Q: What surface does this nanobody cover on its target, an MPN domain-containing protein from Dehalococcoidia bacterium DG_22?

Target: MFTIEKHYIDEMIAHAHQEGPIECCGVLGGRDGRVLKLYQATNAEHSRYCYNIESQDLFRINRECEENGWQFLAIYHSHPDSQAYPSPTDVRLAALWPDSLYFIVSLLSPEDPEVRAFRIRDGEVTEETIEIV

Starting binder: QVQLVQSGGGLVQAGGSLRLSCAASVRLPFNSFTGWYRQAPGKQRELVADILRSGAAYYADSGKGRFTISRDNAKNTVYLQMNRLKPEDTAVYYCHASSFPGSGDSAWGQGTQVTVSS

Predicted starting complex, target first:
């Protein structure tokens, strides 16, 4: 179970709407399992798949987290046209971040966005329960 | 746990060059950051340069154009080539590595003194 304040969920959804048909992505940073900041990032591919965060965004986010004593807690991205579940591409690319939590925002029904979280290890997907507070 | 062993440093005259090395005890994760910070007496520790496993690099303004960060992934080693050194570059230089994301595992090297005389 992963506890997260509602406004971070709302920010992910807003970011997904803002990017429209392009996948958005970002990082949840924080301390002791508590999210303290959401970082919107740039999709390096500028495609319908956000699997490569721009290096300069990674450097910026890392610098701020180091300065504050924070850790990267999760990565998020959007699925503009599909369900909130990791695609085969997402599963393959999870090897780049083997211990990350993955939030996926689906806009398959734009008026009813869905947010789910997963851990992906050795190609196996496990859903993480989200507790919104 | 990652251990970082630094080498290089020392005394050099202004305009000279030094190469710093930072060897990691184990292979770092793909999205790890490795780089250098420096701390001059009475000042805060500041980032000098950083590099990803991909080879993408970031340079702080203080050394941009004079410093080059590089890596040898086979040796788990990151290098900082410092050219045209100035007295203002005098500081203790620290190698740092951190994993991204979800890692609490960051490590600092032991530090090495760089002294640039006029």

A: It covers a helical face around target F59, N62 and E66, a strand at F72, and the stretch from L96 to S100. Numbering is sequential along each chain, with no antibody scheme. All structures and outcomes here are computed, with no confirmation by experiment.

Q: Binder A56 grazes target S55 and F59, while binder F100 rests against target V27, F72 and W97. Does the binder attach better after A56T and F100L?

A: No, it is predicted to attach far less well. No reliable pose emerges, so contacts cannot explain why.

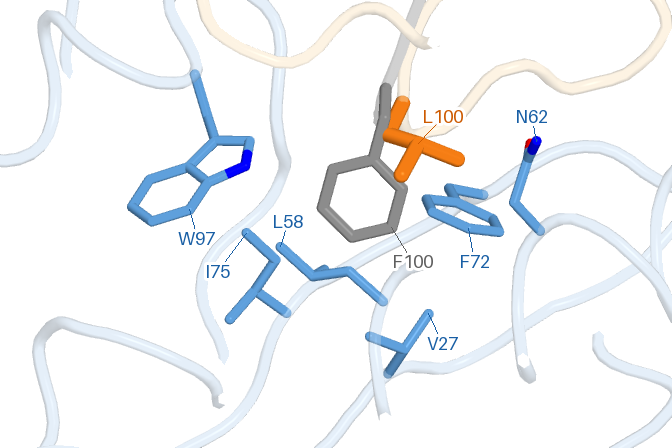
F100L near target V27, F72 and W97, overlaid on the earlier pose, with the old side chain gray, the new orange and the target blue. Only one of the repeated predictions is pictured each time, with dashes for its possible hydrogen bonds; the discussion ignores those that don't recur across predictions.

Q: Binder P101 sits against target F72, I75, W97 and S100. Is P101V with F100L good or bad for binding?

A: Neither, by prediction. L100 keeps target F72 and W97, and binder V101 and P29 meet target P98, but binder G102 loses its backbone hydrogen bond to target F72. Gains and losses may cancel.

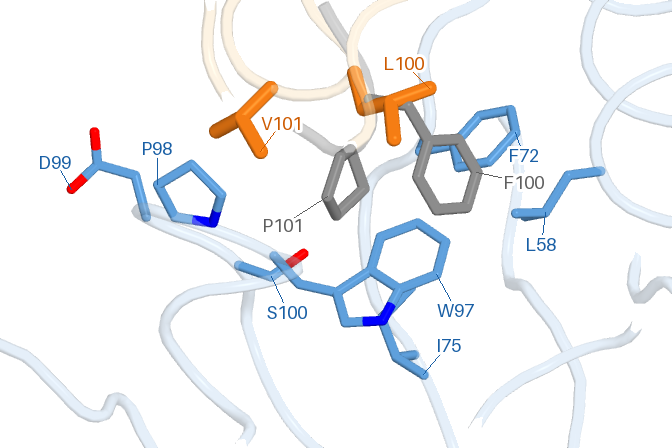
P101V and F100L beside target F72, W97 and P98.

Q: Binder F33, in CDR1, contacts target L58, F59, N62 and F72, and binder G102 makes that backbone bond. How is binding affected by F33I, F100L and G102E?

A: Very negatively, in the prediction. The variant has no dependable placement, and no single substitution can be blamed.

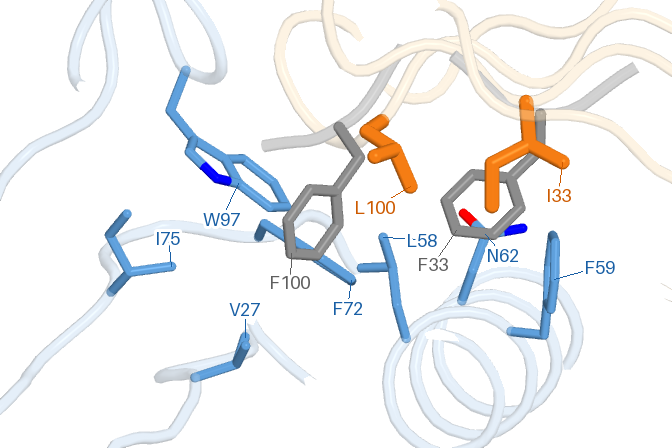
F100L and F33I among target F59, F72 and W97.

Q: At positions already described, would a variant with F33I, A56S, F100L and P101S bind less well than the best design so far?

A: Yes, it is expected to bind far less well. Its pose is uncertain, though shrinking three nonpolar side chains may remove too much packing.

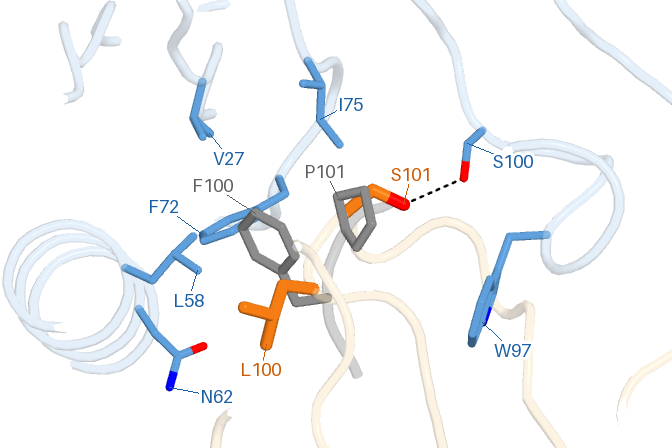
F100L and P101S near target F72, I75 and W97.

Q: Would binding be better or worse with just F33I and F100L, replacing both rings that touch target F72?

A: Much worse, as modelled, with no trustworthy pose. Since F100L is tolerated alongside P101V, suspicion falls on F33I or the pairing, in this background.

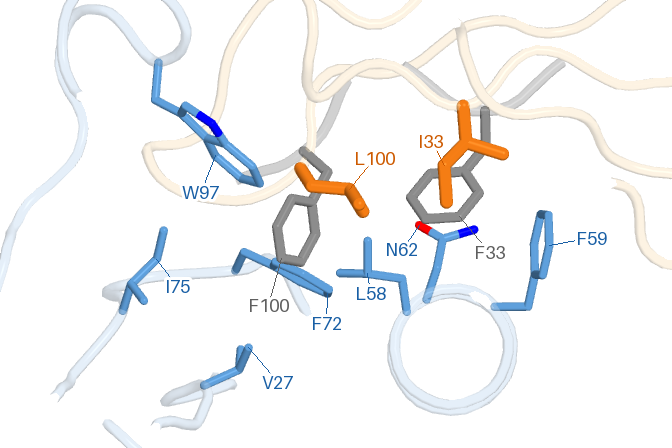
F100L and F33I around target L58, N62 and F72.

Q: Does pairing F33I with A56S, both beside target F59, lose or gain affinity?

A: It loses a great deal of predicted affinity, and its placement is unresolved. Binder F100 is intact, which suggests the starting design leans on F33, although A56S could contribute.

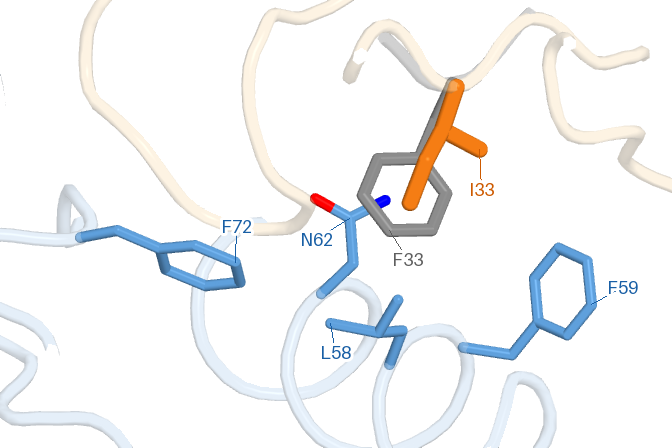
F33I overlaid on the earlier pose, with target L58, F59, N62 and F72.

Q: Binder D50 lies against target F59, and binder H96 against target E66. Do D50L and H96N, with A56E at the edge of the site, improve attachment?

A: No, computed attachment is far poorer. Without a credible pose, the effects of moving charge and changing shape remain unclear.

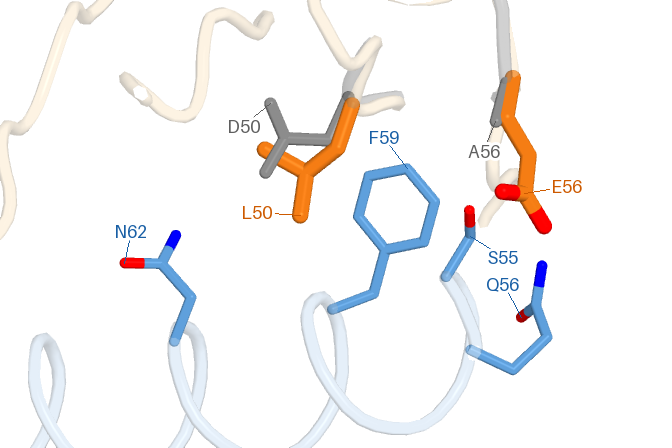
A56E and D50L overlaid on the earlier pose, near target S55, Q56 and F59.

Q: Binder S98 hydrogen-bonds to target E66, and binder G104 brushes target Q71. Good or bad for binding: S98L, F100I and G104S?

A: Neither, in the prediction, so the starting design stays. L98, I100 and S104 only skim target N62, P98 and Q71 respectively, and the bonds to target E66 and F72 disappear. The contacts don't explain why this costs so little.

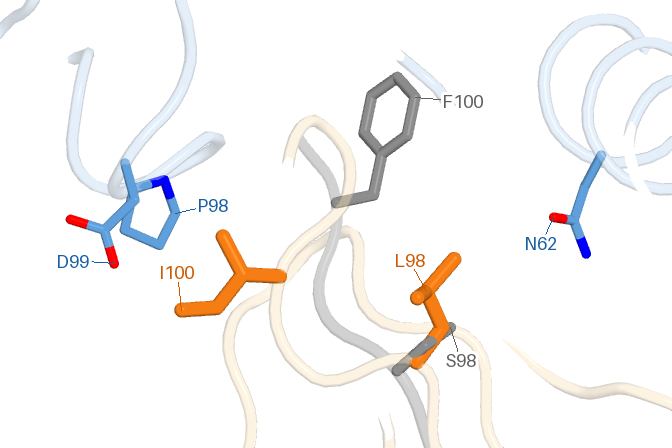
F100I and S98L near target N62, P98 and D99, with the old binder overlaid on the new pose.

Q: Binder F30 leans on target L96, and binder P101 occupies the patch around target I75 and W97. How do F30T and P101S affect binding?

A: Positively, as computed, making this the best design so far. T30 still contacts target L96, while S101 only grazes target F72 and D99. Perhaps the ring at 30 is unnecessary, or losing proline relaxes CDR3; the effects aren't separated.

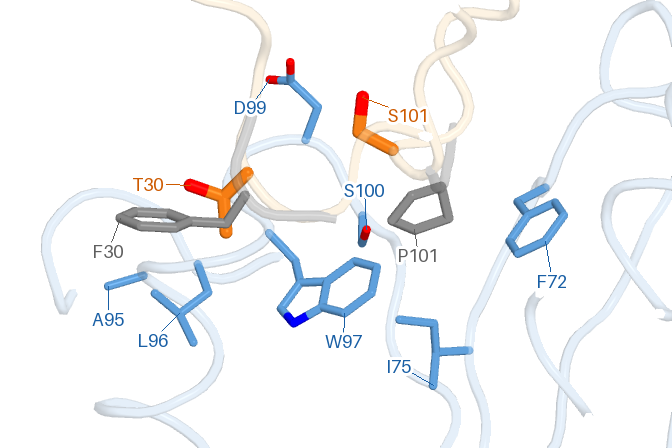
P101S and F30T beside target F72, L96 and D99.

Q: Now binder F33 touches target L58, F59 and N62, and binder F100 touches target L58, F72 and W97. Binder S98 and G102 retain their bonds. Would adding F33I, S98R, F100L and G102A weaken binding?

A: No, predicted binding is far better, and all four carry forward. R98 hydrogen-bonds to target N62 and the W70 backbone while lying against E66. A102 keeps the backbone bond and adds contact with target L73. I33 covers target F59 and N62, and L100 meets target N62, F72 and W97.

Elsewhere, binder T30 gains hydrogen bonds to the target backbone at A95 and L96, and binder N31 reaches target P98. F33I with F100L does badly in the starting design, so these smaller side chains probably depend on the substitutions around them.

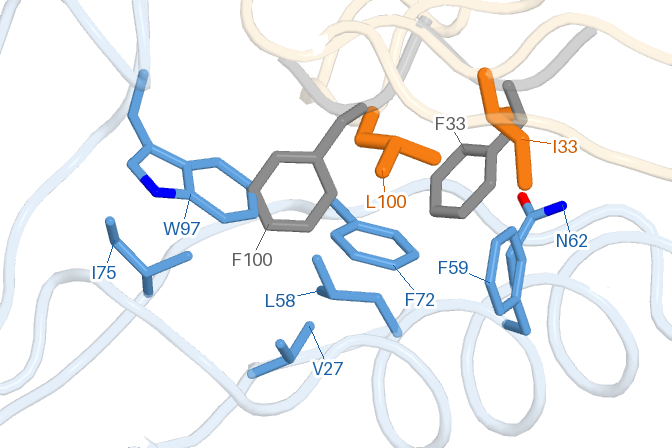
F100L and F33I with target F59, N62, F72 and W97.

Q: Binder L100 has those contacts, and binder S101 now bonds backbone to backbone with target F72. Is binding better or worse after the reversions L100F and S101P?

A: Far worse, according to the prediction. The pose shifts: F100 meets target V27, I53 and I75, and P101 also touches I75. Binder T30 loses its bond to target A95 and its packing against L96. Proline lacks a backbone NH to donate, and the larger ring may displace the loop.

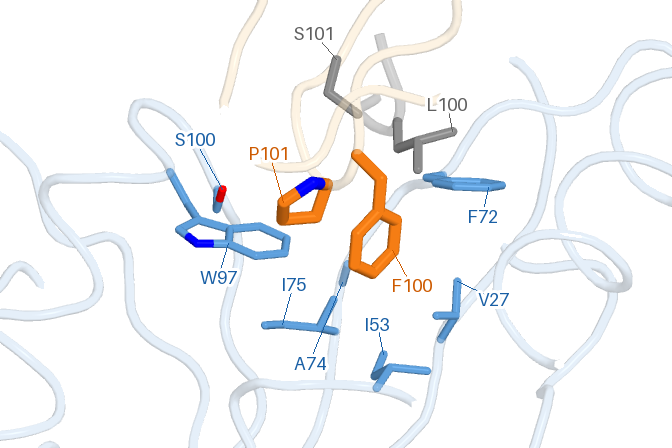
L100F and S101P near target V27, I53, F72 and I75.

Q: Binder N31 rests on target W97 and P98, and binder L52 on target S55 and F59. Is affinity lost or gained with N31P and L52S?

A: Much predicted affinity is lost, and no convincing pose remains. Proline may distort CDR1, while serine offers target F59 little nonpolar surface.

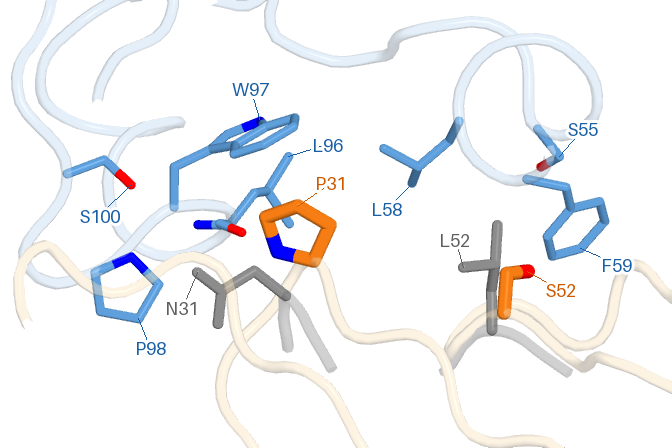
N31P and L52S beside target S55, F59, W97 and P98.

Q: Binder A57 bonds through its backbone to target Q56, binder R98 to target N62 and W70, and binder S101 to target F72. Does the binder attach better after A57V, R98K and S101T?

A: Yes, it is modelled to attach better and becomes the best design so far. K98 keeps the bond to target N62, gives up W70 and forms a salt bridge with E66. V57 retains its backbone bond, and T101 settles against target D99. The charge pairing plausibly helps, though no variant isolates it.

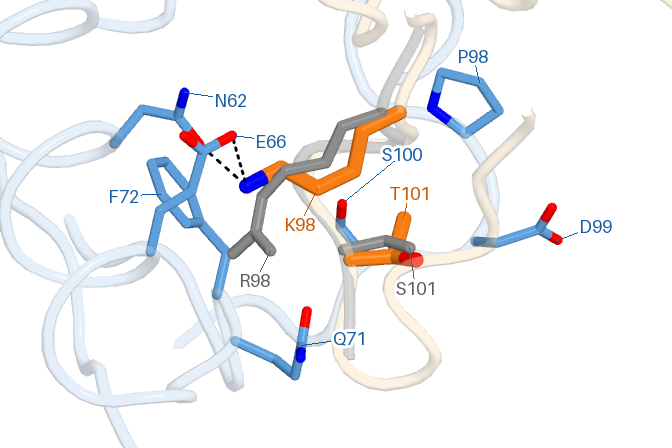
R98K and S101T with target N62, E66 and D99.

Q: Alongside those contacts, binder L100 touches target F72, and binder A102 holds target F72 and L73. Are V57N, L100F, T101R and A102L good or bad together?

A: Very bad for predicted binding. N57 keeps its bond and F100 contacts target L58, F72 and W97, but R101 and L102 merely brush target P98 and D99. Backbone bonds to target F72, A95 and P98 vanish, suggesting the bulkier CDR3 no longer fits along the strand.

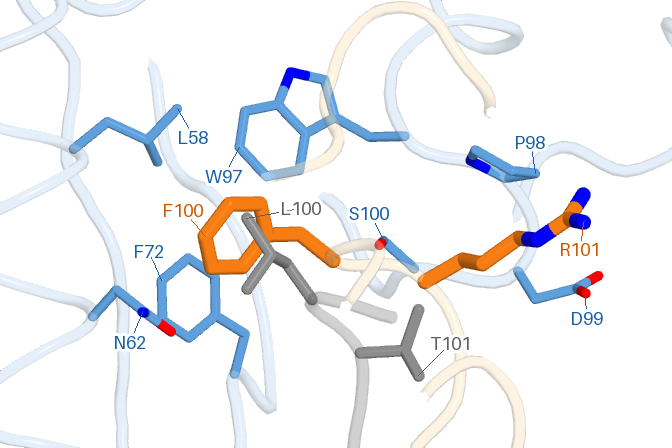
L100F and T101R near target L58, F72, W97 and P98.

Q: Binder S103 only skims target Q71. Would S103Y, with L100F beside target F72, bind less well than the best design so far?

A: Yes, far less well, as computed. Y103 reaches target L73 and F100 meets target V27, L58 and F72, but the binder shifts and CDR1 loses its bonds to target A95 and P98. The extra aromatic packing seems to come at CDR1's expense.

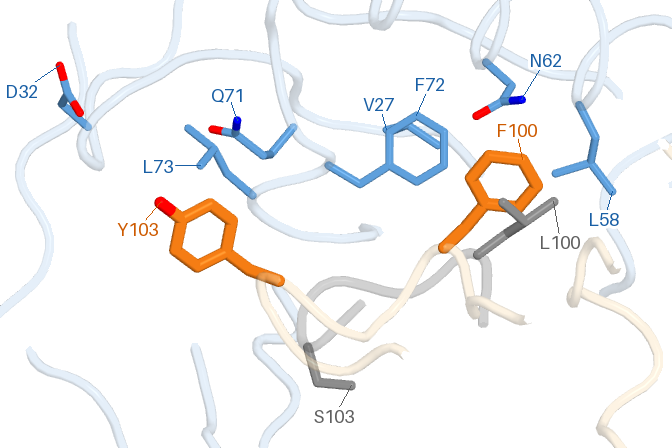
L100F and S103Y near target V27, F72 and L73, with the old binder overlaid on the new pose.

Q: Which design comes out best overall?

A: The one carrying F30T, F33I, A57V, S98K, F100L, P101T and G102A. It has a confidently modelled interface and is predicted to bind far better than the start.

Its sequence: QVQLVQSGGGLVQAGGSLRLSCAASVRLPTNSITGWYRQAPGKQRELVADILRSGAVYYADSGKGRFTISRDNAKNTVYLQMNRLKPEDTAVYYCHAKSLTASGDSAWGQGTQVTVSS

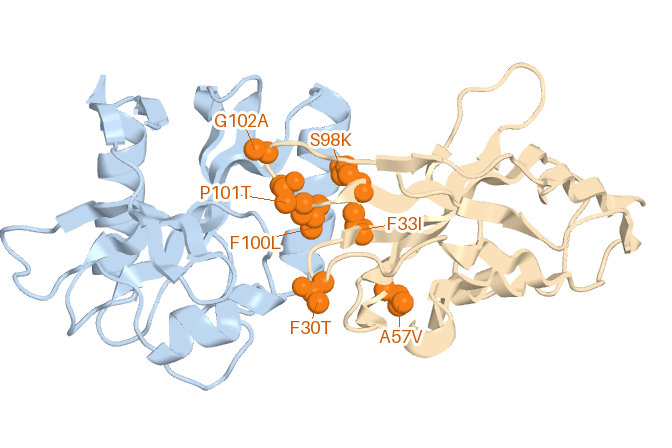
The final complex, with the target pale blue, the binder pale orange and side chains that differ from the start as orange spheres.

Q: What does this target want from a binder?

A: The predictions favor hydrogen bonds to its exposed backbone from compact residues: binder T30 and N31 to target A95, L96 and P98, and binder A102 to target F72. They favor nonpolar cover for target F59 from binder I33, L52 and Y58, and a long, positive side chain at binder 98 for target N62 and E66. Leucine at binder 100 and a small polar residue at 101 complete that arrangement.

Once it is in place, they disfavor combinations that restore binder F100 with proline or extra bulk nearby, as well as N31P with L52S. Binder I33 fares well only alongside the reworked CDR3 and T30, so these preferences are best taken as a set.